The binder, an 88-residue minibinder, covered one face of a β-sheet and its neighbouring loops on a cystatin domain-containing protein from Prunus. This surface mixed aromatic and aliphatic side chains with charged ones.

Target sequence: MSSLKKCFPLTSLLILFVTAASATEPPVVHRPWVLLDPNDPNVINAAKFAVLEYNKNVTSSSNKLLFQKVNWCEYAYLAGDFYGLDIAAKNESLPSPPQNYIVGVWARFFRPMKLKGFRKATKGE

Starting binder sequence: MREELLEYLEKLLAFAEENKAQGGGDPSFATIIKLTKILMDLVKSGNASDEEIDEALEPLLEAVEPVMELYGERFRRARRRRRRRRRQ

A model of the two together, with the target as the first chain:
Amino acid sequence: MSSLKKCFPLTSLLILFVTAASATEPPVVHRPWVLLDPNDPNVINAAKFAVLEYNKNVTSSSNKLLFQKVNWCEYAYLAGDFYGLDIAAKNESLPSPPQNYIVGVWARFFRPMKLKGFRKATKGE
Amino acid sequence: MREELLEYLEKLLAFAEENKAQGGGDPSFATIIKLTKILMDLVKSGNASDEEIDEALEPLLEAVEPVMELYGERFRRARRRRRRRRRQ
Repeated sequence: MSSLKKCFPLTSLLILFVTAASATEPPVVHRPWVLLDPNDPNVINAAKFAVLEYNKNVTSSSNKLLFQKVNWCEYAYLAGDFYGLDIAAKNESLPSPPQNYIVGVWARFFRPMKLKGFRKATKGE
Repeated sequence: MREELLEYLEKLLAFAEENKAQGGGDPSFATIIKLTKILMDLVKSGNASDEEIDEALEPLLEAVEPVMELYGERFRRARRRRRRRRRQ
């Protein structure tokens, strides 16, 4: 099961990795974003995954969130399926109403989905 | 299954080639292109086991990870502000 990551010999990986001239500039990415239905089951599934994954990383159970709904979803192909989400979630330990979060989910082929950012939405988002 | 993987890899190759051609100069895309082609050749050979394909996929995903992390941050900050909610 787990040649979990072969410790690839550095030389083998160097053959596969072009020596990087140190580019400090961020990659340029072509991004035809498509609006998806917030109630699409695949969108809901990505959003639920994101909250569950976020909850694995909080240090206190009083900071865990409960998924409420998807407010908005954009999709693009970015080296795999990428879901950009605006979701409502509630901290069950607080009396406050649900708050909105900006979330990215990368759906990789042959791998579990991966959380690529999770933060509270700011005013104007 | 192998057909779906090849479709994924073809889309990834096109994505990486387009981004390299658009002049960022970031060597990450050159690495992604090379690893994608290697994996596509492996799959098309018909001689690789699922385990061998799975192992070969890992270095490619590792090469892609920095692009996805950076792009996700840019989406969350800039893209959301520029989008308007469509009226239904």

All structures and binding effects described here were computed, and none was measured. At each step, a script made replacements in the parent sequence, meaning the best design so far, and the variant was compared with that parent.

## Step 1: Positions 4, 63, 80 and 85

With E4->Q, A63->L, R80->Y and R85->Y, the binder was predicted to bind much more weakly. Its E4 in helix 1 had rested on target F109, and its loop residue R80 on target E125; the other two positions had no stable contact. The variant could not be placed reliably, leaving the cause unknown.

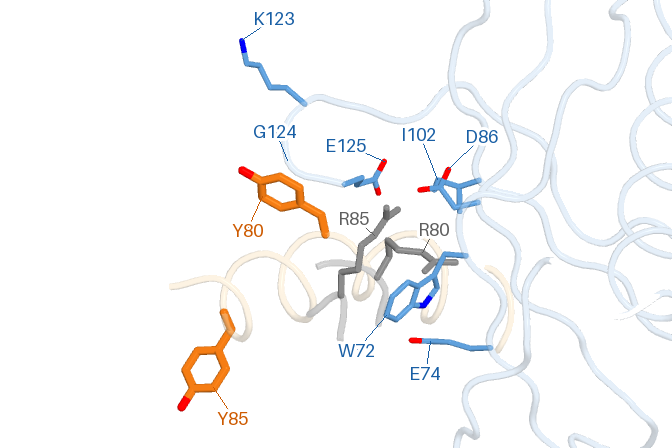
R80->Y and R85->Y overlaid on the parent pose near target W72, E74 and E125, with old side chains gray, new ones orange and target residues blue. Throughout, dashed lines are the polar contacts of just the one model drawn; the text counts only contacts that most of the models share.

## Step 2: Positions 18, 65 and 81

E18->D, E65->R and R81->E sharply decreased predicted affinity. Binder E18 had touched target H30, and E65 in helix 3 had formed salt bridges with target K114 and K116. An arginine facing those lysines might be repelled, although no dependable model of the complex emerged to support this.

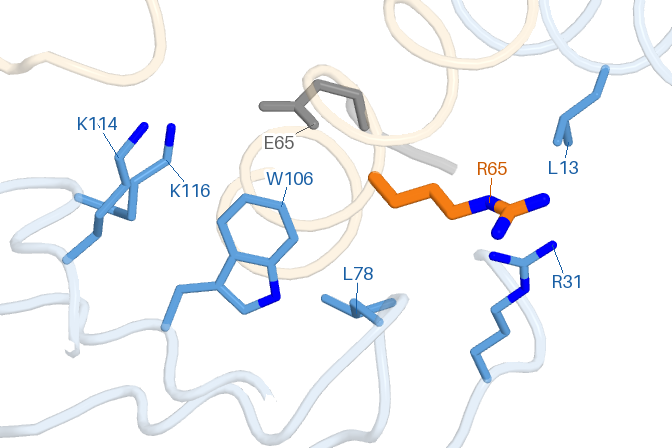
E65->R with target W106, K114 and K116.

## Step 3: Positions 1, 26 and 35

The variant carrying M1->Y, D26->V and L35->F was predicted to bind more weakly. Tyrosine lay against target F110 as methionine had, while the other positions stayed off the interface. The binder shifted and its E65 stopped packing against target K114, but the contacts offered no clear explanation.

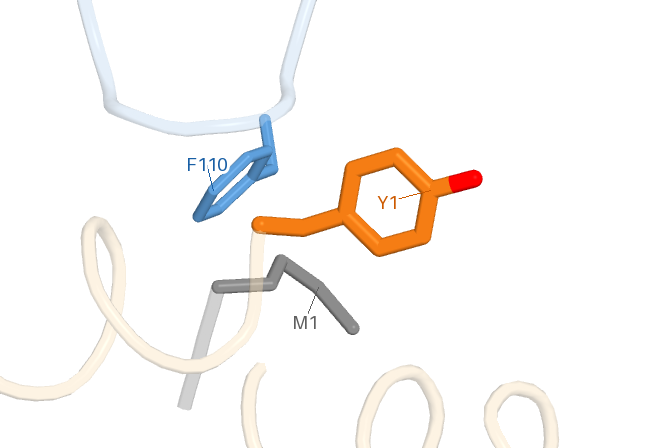
M1->Y beside target F110.

## Step 4: Positions 12, 55, 75 and 83

Predicted affinity decreased with L12->V, E55->D, F75->H and R83->Y. Binder L12 had contacted target Y77 and A79, and F75 had sat among target W33, E74, F82 and G84. The more polar histidine may have suited that patch poorly, but the new pose was too uncertain to tell.

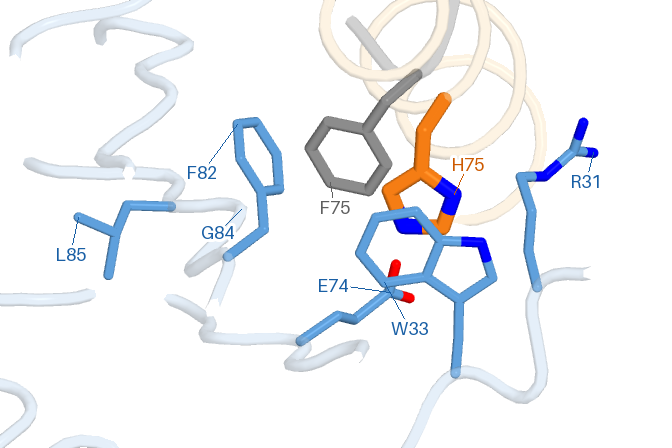
F75->H overlaid on the parent pose, with target W33, E74, F82 and G84.

## Step 5: Positions 8, 22 and 68

Y8->E, Q22->R and M68->I gave a binder predicted to bind more tightly. In helix 1, E8 exchanged the tyrosine's hydrogen bond to the target A79 backbone for one to target Y77, still touching F109. Binder R22 settled against target H30, which glutamine had only grazed. In helix 3, I68 kept target L78, F82 and W106, lost A79 and reached K116.

A branched hydrophobic residue plausibly suited that nonpolar cluster, though the pose shifted and the gain could not be assigned to one replacement. All three were carried forward.

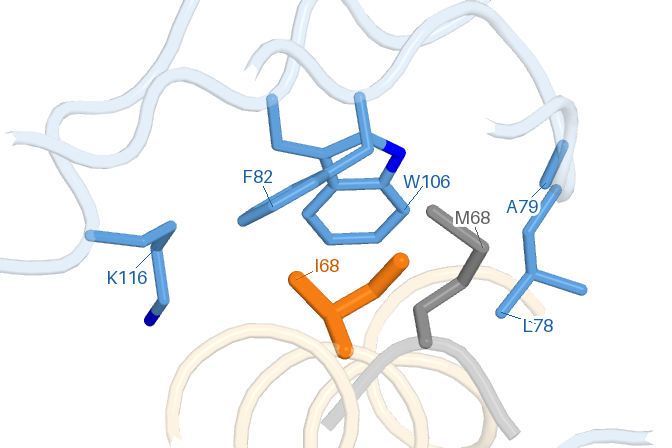
M68->I among target L78, A79, F82, W106 and K116.

## Step 6: Positions 15, 18, 61 and 80

Together, F15->K, E18->D, L61->V and R80->I decreased predicted affinity. Binder F15 had packed against target V29, R31 and L78, whereas lysine put a positive charge near R31. The shorter D18 lost target H30, V61 kept W106 but lost F109 and R111, and I80 gave up a salt bridge to E125. Repulsion and thinner packing could both have contributed.

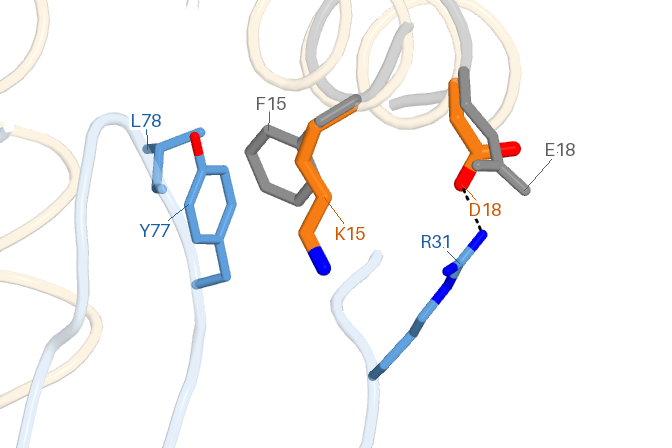
F15->K and E18->D near target R31, Y77 and L78, with the old binder overlaid on the new pose.

## Step 7: Positions 12, 65 and 74

After L12->K, E65->Q and R74->P, the binder was predicted to bind far more weakly. No trustworthy pose was found, so the reasons were conjectural. Lysine brought charge where leucine had covered target A79, glutamine could not form salt bridges with target K114 and K116, and proline could have kinked helix 3.

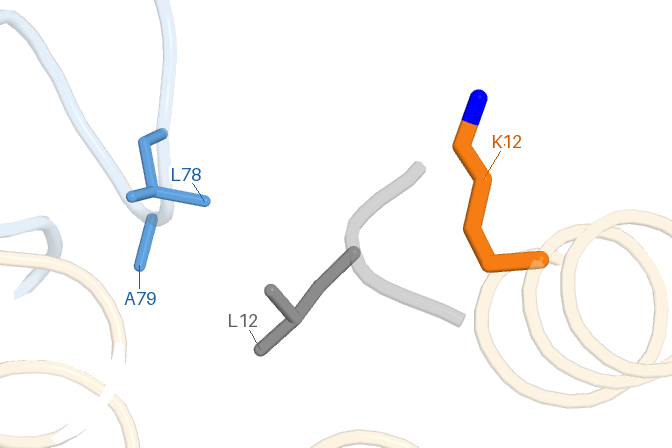
L12->K overlaid on the parent pose beside target L78 and A79.

## Step 8: Positions 11, 15, 75 and 83

Predicted affinity increased with K11->R, F15->V, F75->V and R83->L. Binder R11 stayed on target Y77, and V15 moved to Y77 from V29, R31 and L78. Binder V75 retained target W33 and G84 but dropped E74, L85 and I102, while L83 left the target's G124 and E125.

Lost contacts hardly explained a gain. Perhaps smaller side chains let the helices seat better, since binder L12 now reached target L78 and E8 added a backbone hydrogen bond to Y77. All four replacements entered the parent sequence.

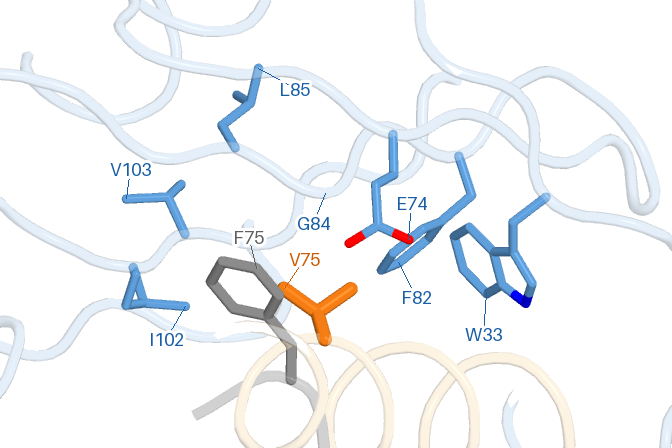
F75->V with target W33, E74, G84, L85 and I102.

## Step 9: Position 75

V75->S alone was predicted to make the binder bind more weakly. Serine kept target W33 and hydrogen-bonded to target E74, but lost G84. The pose shifted, separating binder Y71 from target F82. The new hydrogen bond apparently did not repay the loss of nonpolar packing.

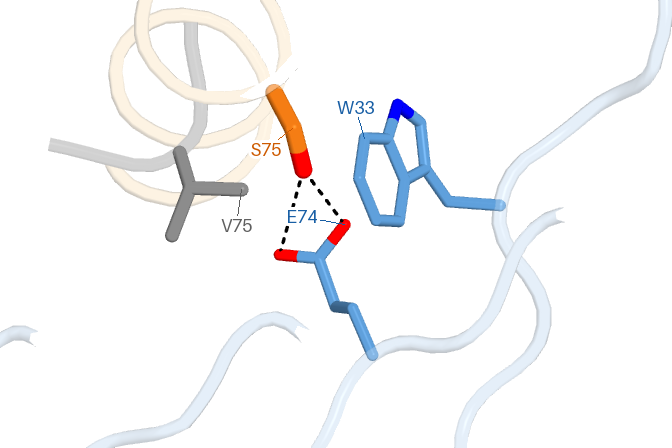
V75->S beside target W33 and E74, with the old binder overlaid on the new pose.

## Step 10: Position 64

V64->D caused a large decrease in predicted affinity. This helix 3 valine had nestled against target L78, A79 and W106. The aspartate formed salt bridges with target R108 and K114, but in a different binding pose. Burying a carboxylate in the original hydrophobic site was probably too costly.

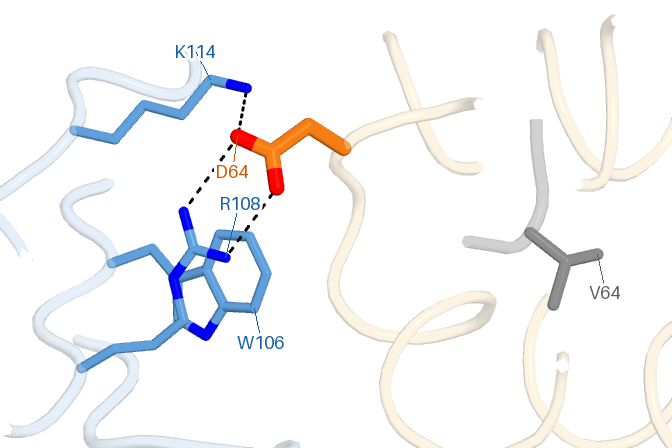
V64->D with target W106, R108 and K114, the old binder overlaid on the new pose.

## Step 11: Position 68

With I68->R, the binder was predicted to bind much more weakly. Arginine still touched target L78 and F82 but lost W106 and K116. As the binder shifted, its Y71 also came away from target L78 and F82. A long, charged side chain seemed to disrupt a cluster that had accommodated both methionine and isoleucine.

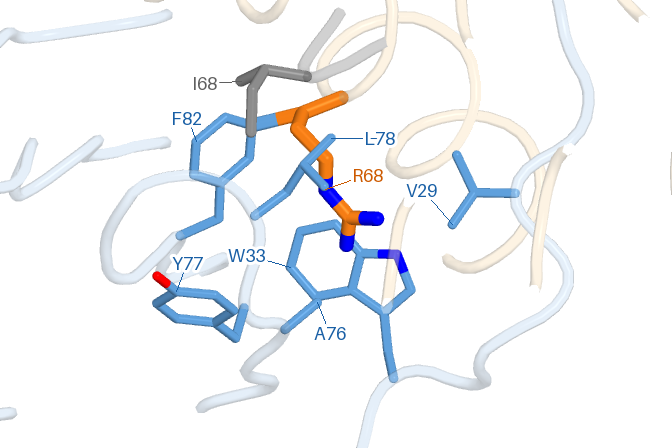
I68->R near target L78 and F82, with the old binder overlaid on the new pose.

## Step 12: Positions 8, 29 and 80

Predicted affinity decreased steeply with E8->L, F29->I and R80->H. Leucine could not reproduce the side-chain hydrogen bond from binder E8 to target Y77. Binder F29 in helix 2 had no lasting target contact, and R80 had touched target E125. The variant's placement was too doubtful to separate these effects.

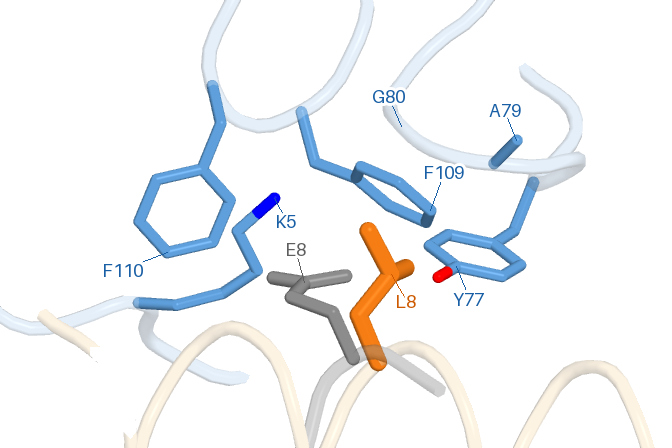
E8->L overlaid on the parent pose near target Y77, F109 and F110.

## Step 13: Position 75

V75->E decreased predicted affinity. Glutamate kept target W33 but lost G84, and in the shifted pose binder Y71 left target A76 and L78. Salt bridges appeared from binder E73 to target R119 and from binder R79 to target E74. As with serine, new polar contacts seemed insufficient to replace hydrophobic packing.

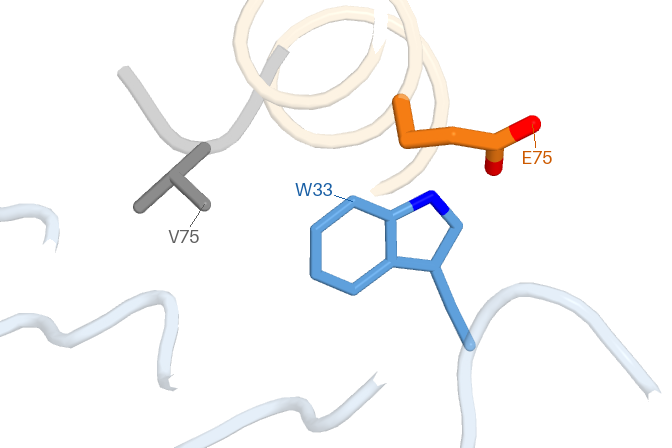
V75->E beside target W33, with the old binder overlaid on the new pose.

## Step 14: Positions 4, 9, 12 and 74

The combination of E4->L, L9->A, L12->Y and R74->Y was predicted to bind far more weakly. Binder positions 4 and 9 lost only faint contacts. Binder Y12 kept target A79 and gained Y77 but lost L78 and F109, and binder L61 also left F109. Binder Y74 stayed on target W33 without arginine's salt bridge to target E74. Poorer coverage of F109 was one possible cause.

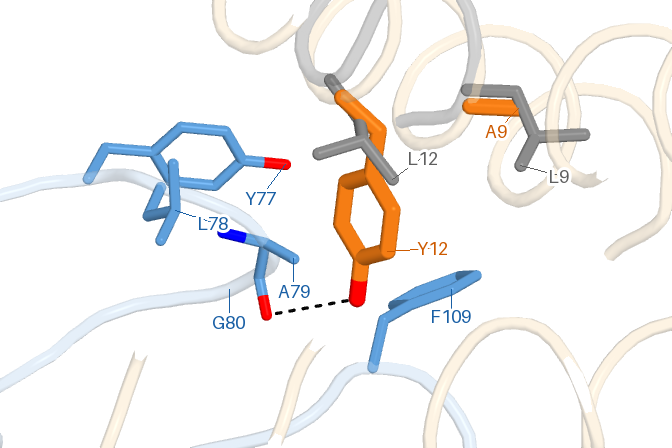
L12->Y and L9->A near target Y77, L78, A79 and F109.

## Step 15: Position 80

R80->K left predicted affinity essentially unchanged. Lysine kept the positive charge but lost the contact with target E125, suggesting that this contact contributed little. The parent sequence was retained.

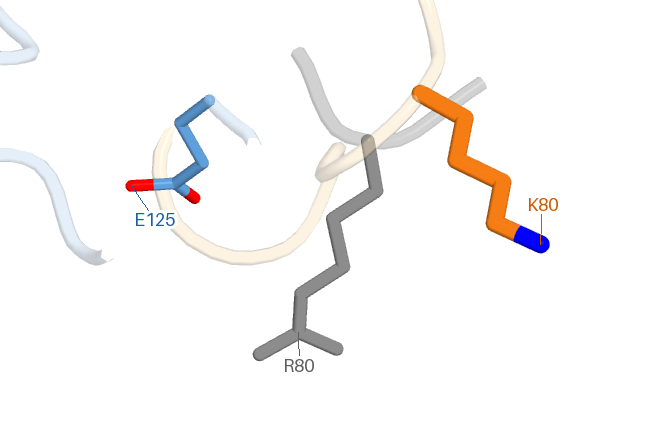
R80->K near target E125.

## Step 16: Positions 71, 74 and 82

With Y71->W, R74->Y and R82->L, the binder was predicted to bind about as tightly as before. Binder W71 kept target W33, A76, L78 and F82 and added V29, R31 and Y77. Binder Y74 only brushed W33 and lacked the salt bridge to target E74, while L82 lost target W72. Gains and losses may have cancelled, and the parent sequence stayed.

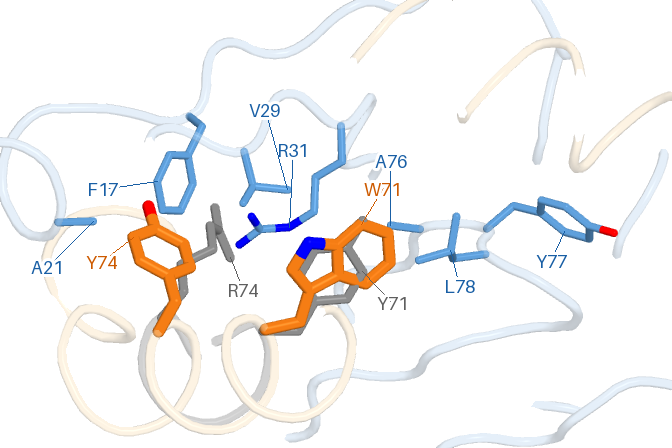
Y71->W and R74->Y with target V29, R31, A76, Y77 and L78.

## Step 17: Position 76

R76->M greatly increased predicted affinity. This helix 3 arginine had lain against target R119, placing like charges together. Methionine kept the packing and backbone hydrogen bond with R119 and, with a shift in pose, also reached target I102, V103 and G117. It probably both relieved repulsion and covered a nonpolar part of the sheet. The replacement joined the parent sequence.

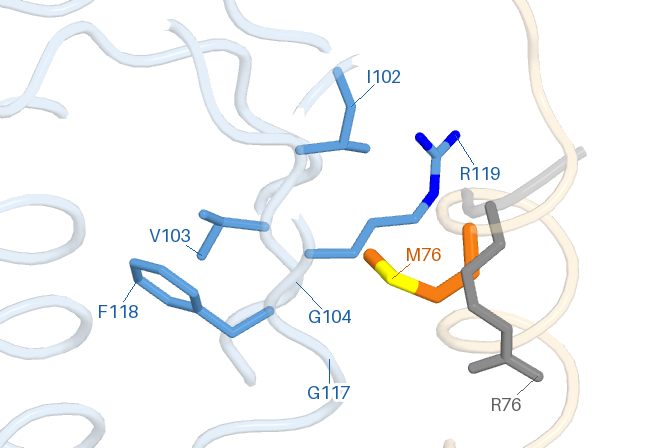
R76->M among target I102, V103, G117 and R119, with the old binder overlaid on the new pose.

## Step 18: Positions 12, 19 and 80

L12->V, N19->W and R80->W produced a variant predicted to bind much more weakly. Binder V12 kept target A79 and F109 and added Y77, W19 reached target P32, and W80 touched W72 and E125 as arginine had. However, the binder shifted, pulling its Y71 off target L78 and F82 and its I68 off K116. Central packing may have mattered more than the added peripheral contacts.

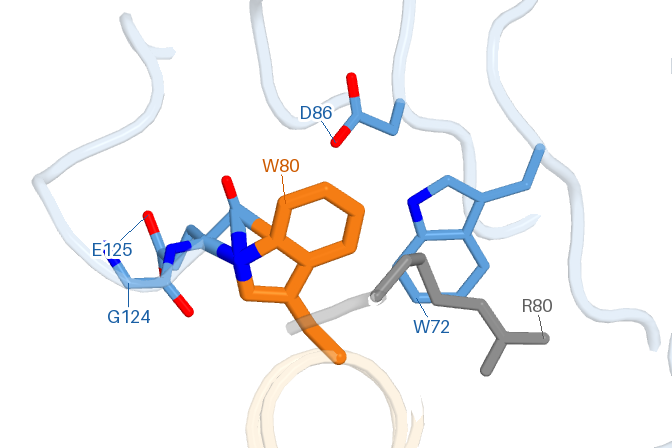
R80->W near target W72 and E125, with the old binder overlaid on the new pose.

## Step 19: Positions 8, 28, 70 and 74

Predicted affinity decreased with E8->D, S28->G, L70->F and R74->E. The shorter binder D8 kept its backbone hydrogen bond to target Y77 but lost the side-chain one, along with F110. Binder E74 hydrogen-bonded to target W33 but could not form a salt bridge with target E74. Binder F70 reached target P27 and V29 in the shifted pose, while G28 stayed off the interface. The lost polar contacts may have outweighed the additions.

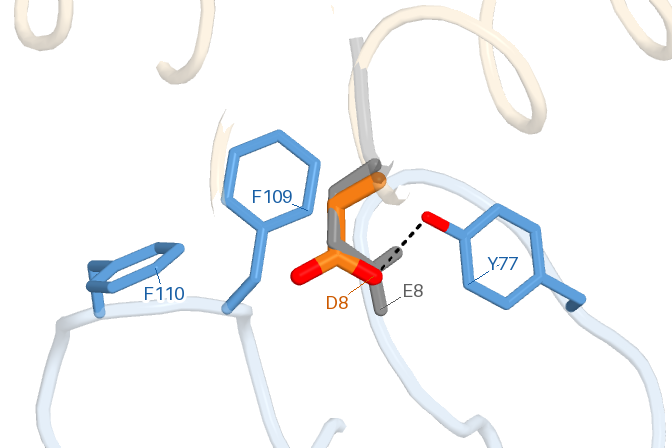
E8->D beside target Y77, F109 and F110.

## The resulting design

The best design came from step 17 and carried Y8->E, K11->R, F15->V, Q22->R, M68->I, F75->V, R76->M and R83->L. It was predicted to bind far more tightly than the starting binder, with a confidently modelled interface.

Final binder sequence: MREELLEELERLLAVAEENKARGGGDPSFATIIKLTKILMDLVKSGNASDEEIDEALEPLLEAVEPVIELYGERVMRARRRRLRRRRQ

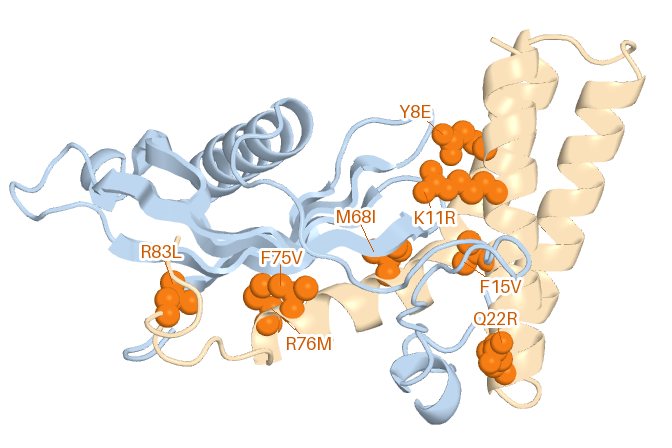
The whole final complex, with the target pale blue, the binder pale orange and side chains that differ from the start as orange spheres.

The predictions favored a hydrophobic face on helix 3: binder V64 and I68 against target L78 and W106, V75 against W33 and G84, and M76 against I102, V103 and G117. Single replacements gave the clearest evidence. They argued against aspartate at 64, arginine at 68, serine or glutamate at 75, and arginine at 76 beside target R119.

Support elsewhere was less direct. The favored design had an aromatic residue at 71 over target L78 and F82, leucines at 12 and 61 against F109, and glutamate at 8 reaching Y77. Binder D54 and E58 paired with target R111, E65 with K114 and K116, and R74 with target E74, while position 80 accepted either arginine or lysine. Overall, the predictions favored nonpolar packing at the centre and complementary charges around it, and disfavored trading that packing for extra contacts at the edges.